# Fitting a nanobody to a Streptomyces sigma factor

The target is a sigma factor from Streptomyces, or possibly one domain of it. Sigma factors direct bacterial RNA polymerase to promoters.

Target sequence: MTSDEALIRTLYAEHGKALLSYATRLSGDREVAEDVVQETLIRAWRQPEAMANPAMSRRGWLLTVVRDTVIDRFRAEPARSR

Starting nanobody: QVQLQESGGGLVQAGGSLRLSCAASGGITNFPIMGWFRQAPGKEREFVAASVRSDGSTYYADSVRGRFTISRDNAKNTVYLEMNSLKPEDTAVYYCAAPLLDISDRRNPSRYQFWGQGTQVTVSS

In silico complex, binder last:
Amino acid sequence: MTSDEALIRTLYAEHGKALLSYATRLSGDREVAEDVVQETLIRAWRQPEAMANPAMSRRGWLLTVVRDTVIDRFRAEPARSR
Amino acid sequence: QVQLQESGGGLVQAGGSLRLSCAASGGITNFPIMGWFRQAPGKEREFVAASVRSDGSTYYADSVRGRFTISRDNAKNTVYLEMNSLKPEDTAVYYCAAPLLDISDRRNPSRYQFWGQGTQVTVSS
């Protein structure tokens, strides 16, 4: 297991329930929320220096990314007919 | 940087066999699910097969059940698709895909975050 995989698994173990719960409340759809949490963890993995920023707690930063990811997904799918 | 690399495609006669491989490399290699999808000209990408790492479960589209077998080599971070009794309608670009986390709808391509570039399989009559 790579150190990157270990980081992702640790973040999910520590924060995954809170992220998923928040994403579900924001999106209203469990499958969308699962996708949002995946995207959130990918962003965290790609931006480790942002996660190390002392200006915000790790959980606070992750929850902010969840909110922003939900917003971005609504912008990216304006033409969906359902 | 994650990379999924398919190989093993080619031209084969109807009734023949091929074995596709998909190797995972880069920052993430130990995916909870690895799946195969395919896309024929003019059609949407469709589910073919998936393998779940945690319990060894496998899933197949009805159209390939009994002819295709998905398997894994965890030491090589590679998933395989053994395709037997091939038919012209199996002609497609075959894609390997994986989600970051375990997902509830494993047949849905929109749930997969990482994708390979695809390998062409052509079955002549």

The site is almost entirely helical. It runs from Thr2, in a loop, through Glu5, Ile8, Arg9 and Tyr12, takes in the stretch from Glu31 to Arg46, and includes Arg73. That stretch offers both acidic side chains (Glu31, Glu34, Asp35, Glu39) and hydrophobic ones (Val37, Leu41, Ile42, Trp45).

Nothing here was measured in a lab: the structures and all effects on binding are a model's predictions. Residues are numbered sequentially along each chain, not by an antibody scheme. Each step makes one swap in the template, meaning the best design so far. The first template is the starting nanobody, which the model cannot place on the target with confidence.

Step 1. T29S removes a methyl group from the binder's Thr29, in the CDR1 loop, where no contacts can yet be assigned. The model finds the design about as likely to bind as before. Its placement remains uncertain, and the template stays.

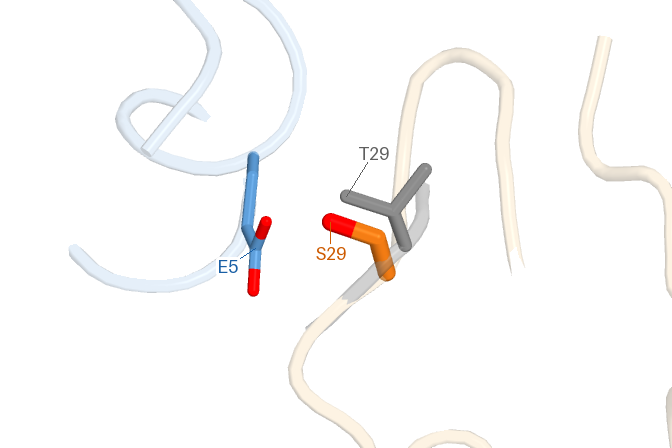
T29S beside the target's Glu5, with the old side chain in gray, the new one in orange and target residues in blue. Here and below, any dashes link polar atoms that lie close in one sampled model; the description keeps to bonds found in a majority of the models.

Step 2. I28P puts proline in place of the neighboring Ile28, whose partners are also unknown. Binding becomes less likely, by the model, and the swap is dropped. No reliable pose emerges to explain why, though proline restricts the backbone and removes its hydrogen-bond donor, which may not suit this loop.

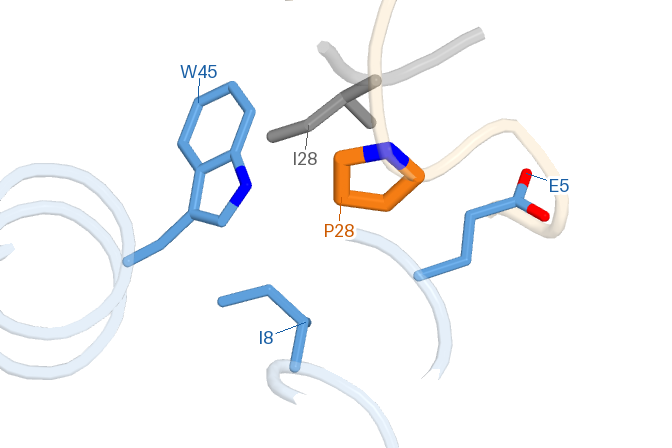
I28P with the target's Glu5, Ile8 and Trp45.

Step 3. S104T adds a methyl group to Ser104, in the still unplaced CDR3 loop, and keeps the hydroxyl. The predicted chance of binding hardly moves. This variant has no dependable pose either, so Ser104 stays.

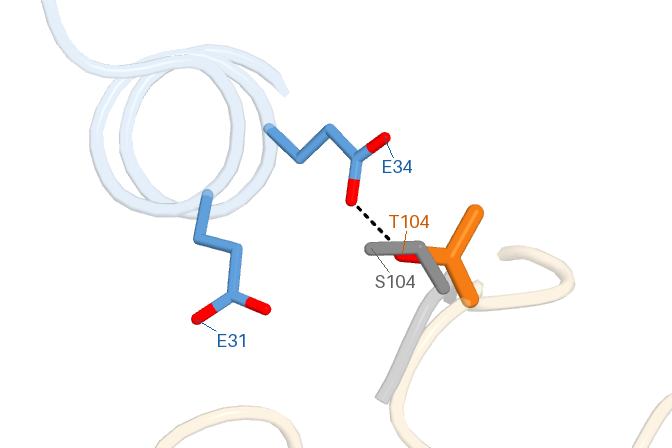
S104T near the target's Glu31 and Glu34.

Step 4. S104F gives the same serine a large aromatic ring in exchange for its hydroxyl. By the model, this design is less likely to bind, and it is set aside. The pose is still unresolved, but taken with threonine, the result suggests that the position prefers something small and polar.

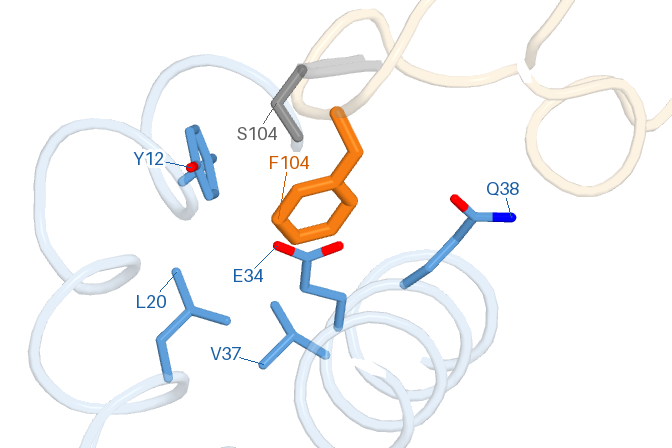
S104F, with the old binder laid onto the new pose, among the target's Tyr12, Leu20, Glu34, Val37 and Gln38.

Step 5. Q113Y replaces Gln113, a CDR3 residue with no established contacts, with tyrosine. The model rates binding about equally likely. It does now settle on a pose, in which Tyr113 rests on the target's Ile42 and hydrogen bonds to Arg46. That brings no overall advantage, and the template is unchanged.

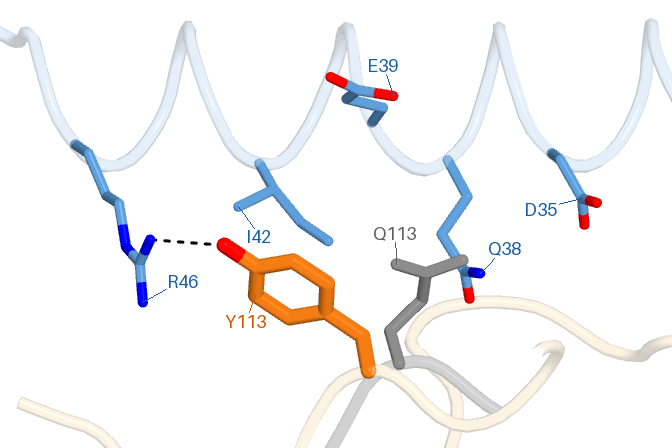
Q113Y with the target's Asp35, Gln38, Glu39, Ile42 and Arg46.

Step 6. F114E turns Phe114, also in CDR3 and without known partners, into an acid. The result is less likely to bind, by the model, and is discarded. With no trustworthy pose, one can only infer that the ring is useful or that a charge is unwelcome here.

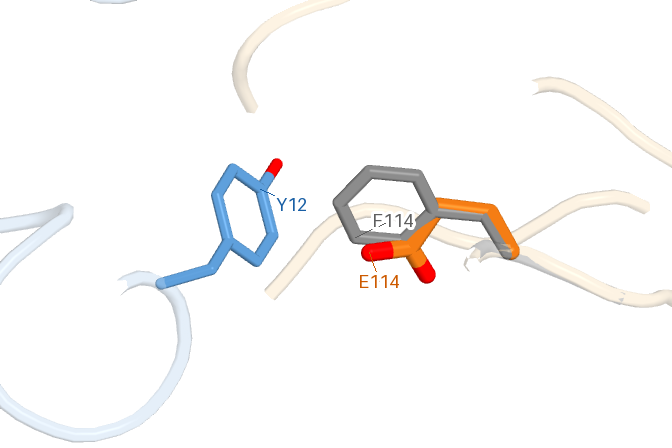
F114E, with the old binder laid onto the new pose, and the target's Tyr12.

Step 7. G27Y puts a bulky side chain on Gly27, in the unplaced CDR1. Here the model sees a lower chance of binding, so glycine stays. The variant's position on the target is too uncertain for contacts to explain the drop.

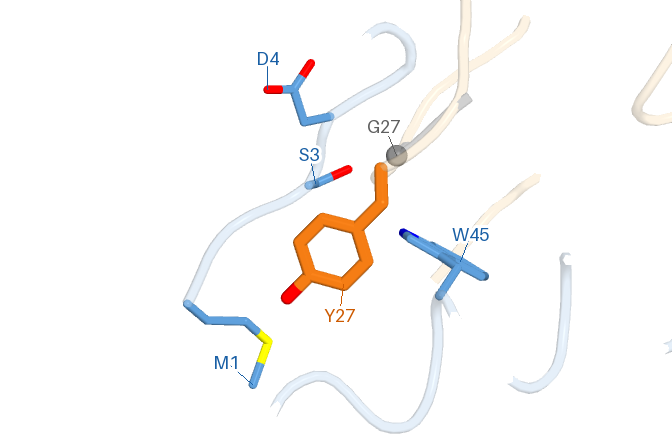
G27Y near the target's Met1, Ser3, Asp4 and Trp45.

Step 8. D105N changes the CDR3 residue Asp105, which has no assigned contacts, to its neutral amide. The model judges this design more likely to bind, and it becomes the template. There is now a confident pose, with Asn105 lying against the target's Glu31 and hydrogen bonding to it. That bond may help settle the loop in this particular design, but without an earlier pose for comparison the cause is uncertain.

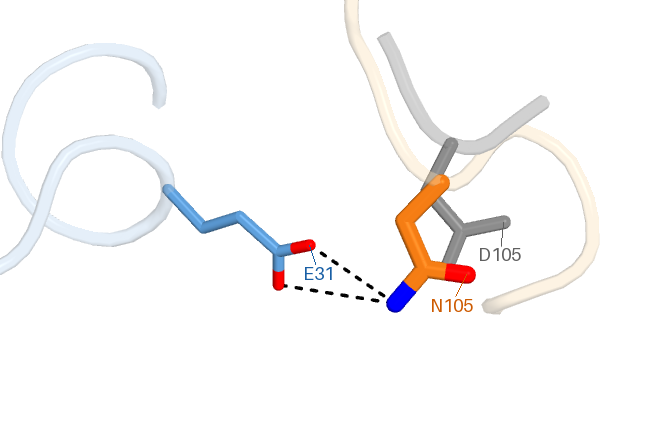
D105N beside the target's Glu31.

Step 9. F114N puts a small polar residue in place of Phe114, which in the new template packs against the target's Ile42. Binding is far less likely, by the model, and the swap is rejected. The nanobody loses its defined placement altogether. Since both glutamate and asparagine do harm here, the position probably needs a large hydrophobic side chain to cover Ile42.

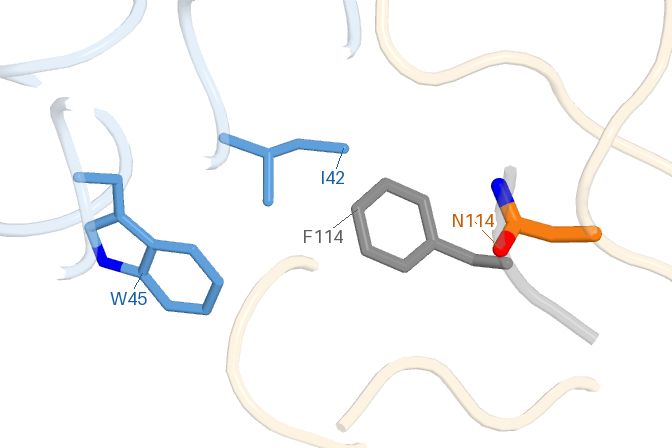
F114N with the target's Ile42 and Trp45.

Step 10. L101M alters Leu101 in CDR3, which nestles against the target's Tyr12, Gln38 and Leu41 and makes a backbone hydrogen bond to Gln38. The model finds little to choose between the two, so leucine stays. Met101 keeps touching Tyr12 and Gln38 and reaches Glu34 and Val37, but gives up Leu41 and the hydrogen bond. The binder's Arg111 also gains a hydrogen bond to the backbone of Glu31. One greasy side chain seems able to stand in for another.

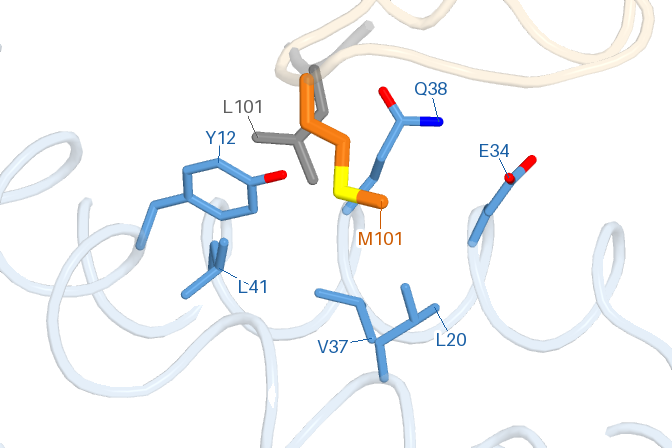
L101M among the target's Tyr12, Leu20, Glu34, Val37, Gln38 and Leu41.

Step 11. N30D places a negative charge on Asn30 in CDR1, which touches the target's Glu5 and hydrogen bonds through its backbone to Glu5 and Arg9. The design is about as likely to bind, by the model, and is not kept. Asp30 retains the backbone bond to Glu5 and now meets Arg9 through a salt bridge, while the packing on Glu5 goes. The gains and losses may simply cancel.

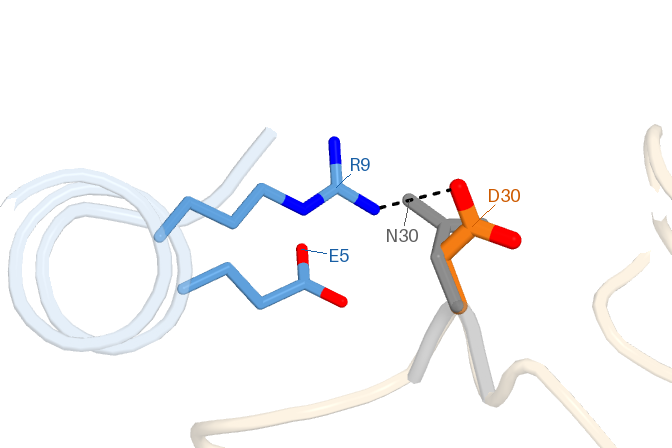
N30D with the target's Glu5 and Arg9.

Step 12. G27K puts lysine at Gly27, whose backbone hydrogen bonds to the target's Thr2. The predicted likelihood of binding holds steady, and so does the template. Lys27 preserves that bond and lies along Asp4 and Trp45. A flexible chain apparently fits here, though its extra contacts bring no clear benefit.

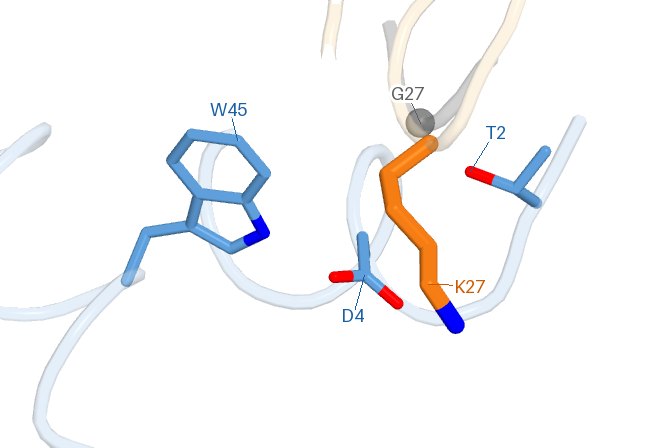
G27K with the target's Thr2, Asp4 and Trp45.

Step 13. T29S returns, now in a template where the backbone of Thr29 hydrogen bonds to the target's Glu5. The model again finds binding neither more nor less likely, and threonine stays. Ser29 only grazes Glu5, which suggests that this bond is dispensable on its own.

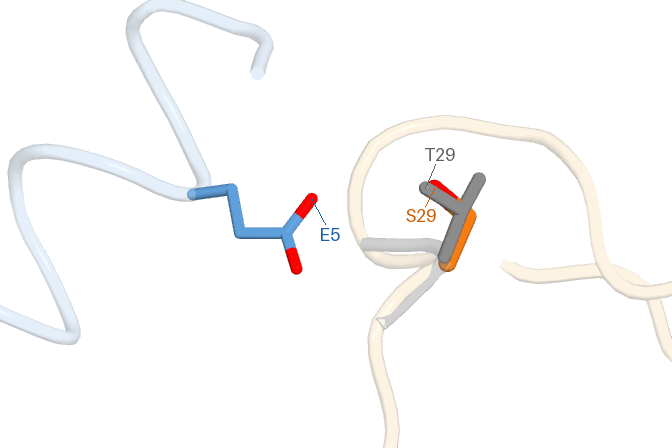
T29S next to the target's Glu5.

Step 14. Q113Y also gets a second outing, with Gln113 now seen resting on the target's Gln38 and Ile42. The chance of binding is much the same, by the model, so the swap is not adopted. Tyr113 keeps Ile42, lets go of Gln38 and hydrogen bonds to Arg46, while the backbone of the binder's Leu100 gains a bond to Arg9. It looks like an even trade.

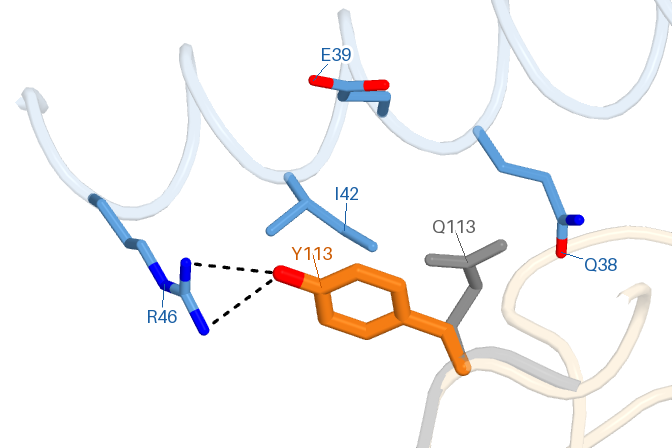
Q113Y with the target's Gln38, Glu39, Ile42 and Arg46.

Step 15. L101Q introduces a polar amide where Leu101 sits against the target's Tyr12, Gln38 and Leu41. The model makes this design far less likely to bind, and leucine is retained. No convincing pose survives. Glutamine is close in size to the tolerated methionine, so polarity is the probable problem: burying an amide on this largely hydrophobic patch would cost it its bonds to water.

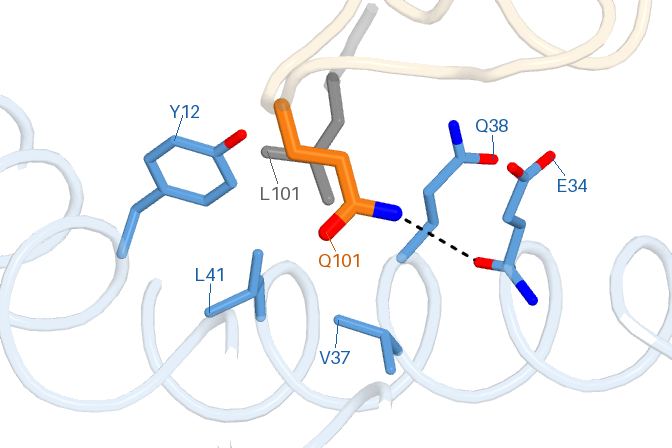
L101Q among the target's Tyr12, Glu34, Val37, Gln38 and Leu41.

Step 16. Q113K brings a positive charge to Gln113, the residue lying on the target's Gln38 and Ile42. Binding is more likely, by the model, and this design takes over as the template. Lys113 keeps both contacts, leans on Asp35 too, and forms salt bridges with Asp35 and Glu39. Those charge pairs, which neither glutamine nor tyrosine can make, seem to outweigh the nearby positive charge of the target's Arg73.

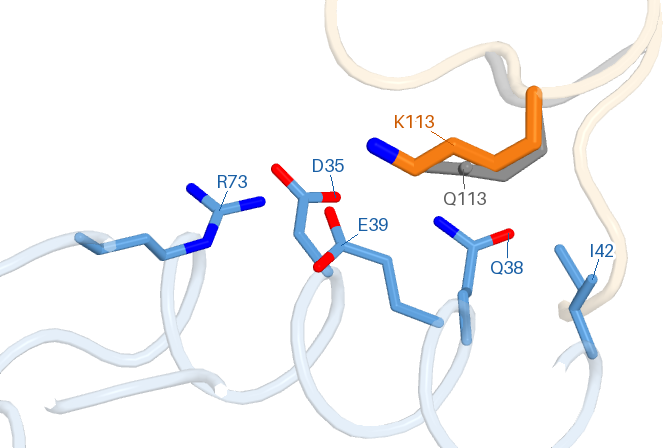
Q113K with the target's Asp35, Gln38, Glu39, Ile42 and Arg73.

Step 17. N105D restores the original aspartate in place of Asn105, which touches and hydrogen bonds to the target's Glu31. By the model, the design is more likely to bind, and it becomes the template. Asp105 still touches Glu31, but loses the hydrogen bond and sits close to the like charges of Glu31 and Glu34. Elsewhere in the binder, Ile103 gains packing on Gln38, and Lys113 stops packing on Asp35 while keeping the salt bridge. Arg111 loses its contact with Glu31 and its salt bridge to Glu34, and comes near the target's Arg73. These contacts do not explain the gain. The preference at position 105 has reversed since Lys113 arrived, so it appears to depend on context.

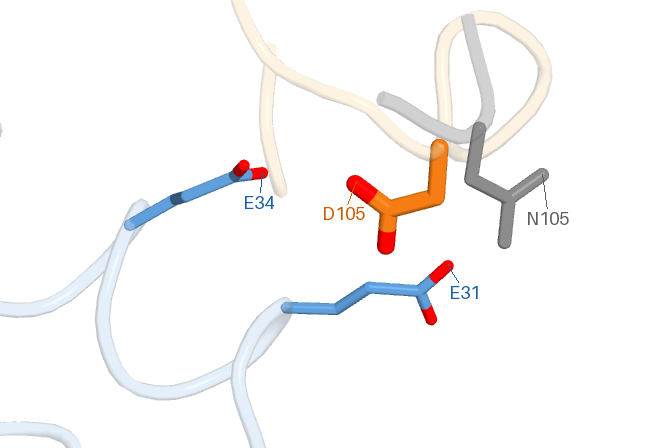
N105D beside the target's Glu31 and Glu34.

Step 18. D102L makes Asp102 hydrophobic, at a CDR3 position with no lasting contact with the target. The model's verdict on binding is essentially unchanged, and aspartate stays. Leu102 finds no steady partner either, and the binder's Asn30 loses a hydrogen bond to Glu5. A greasy side chain presumably has little to offer where there is nothing to cover.

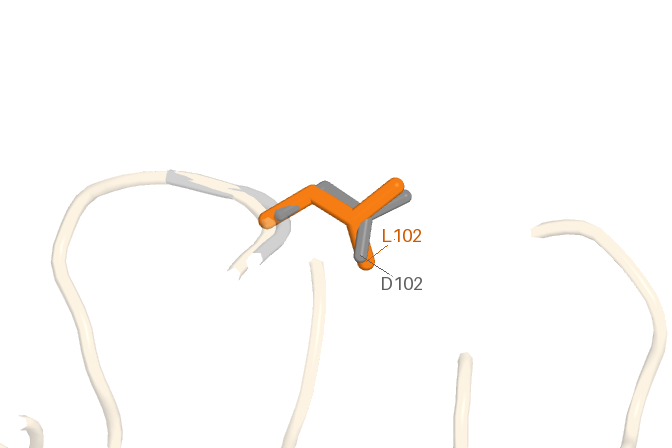
D102L, with no target residue near enough to be drawn.

The best design overall is the template from step 17.

Final nanobody: QVQLQESGGGLVQAGGSLRLSCAASGGITNFPIMGWFRQAPGKEREFVAASVRSDGSTYYADSVRGRFTISRDNAKNTVYLEMNSLKPEDTAVYYCAAPLLDISDRRNPSRYKFWGQGTQVTVSS

Because the two swaps at position 105 cancel, it differs from the start by Q113K alone. By the model, that one change makes it far more likely to bind and gives it a confidently predicted interface.

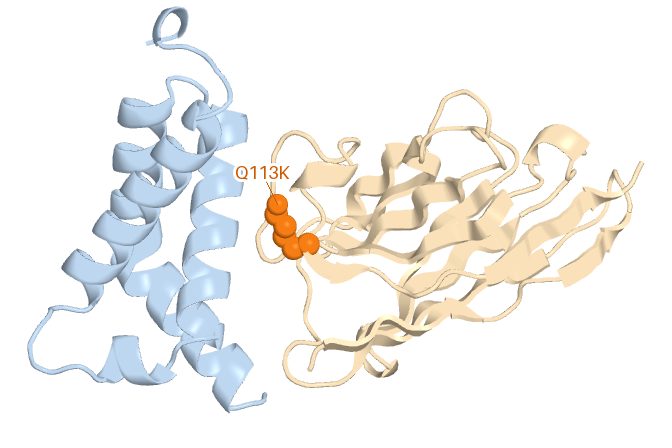
The final complex, with the target in pale blue, the binder in pale orange and the side chain that differs from the start as orange spheres.

## What this target wants

The predictions favor a CDR3 that covers the target's hydrophobic helical surface. The binder's Leu101 sits on Tyr12, Val37, Gln38 and Leu41, and Phe114 on Ile42 and Trp45. Position 101 accepts leucine or methionine, while 114 does best with its phenylalanine. Leu100, which was never varied, covers Ile8, Leu41 and Ile42, and the backbones of Leu100, Leu101 and Arg111 hydrogen bond to the target's Gln38.

Beside that patch, the predictions favor positive charge facing the target's acids. Lysine at 113 pairs with Asp35 and Glu39 while still packing on Ile42, and the binder's Arg111 also pairs with Asp35. Position 104, which hydrogen bonds to Glu34, suits a small hydroxyl-bearing residue. With Lys113 present, aspartate is preferred to asparagine at 105 despite its acidic neighbors, so an earlier gain is worth rechecking after a later swap.

At the other end of the site, CDR1 holds the target's Thr2 and Glu5 largely through its backbone, while the binder's Ile28 and framework Val2 rest on Trp45. This loop tolerates Lys27, Ser29 or Asp30, without predicted gain.

Above all, the predictions argue against polar side chains at 101 and 114. Proline at 28, tyrosine at 27 and phenylalanine at 104 are also disfavored, though these were tried only in the starting design, whose pose was uncertain.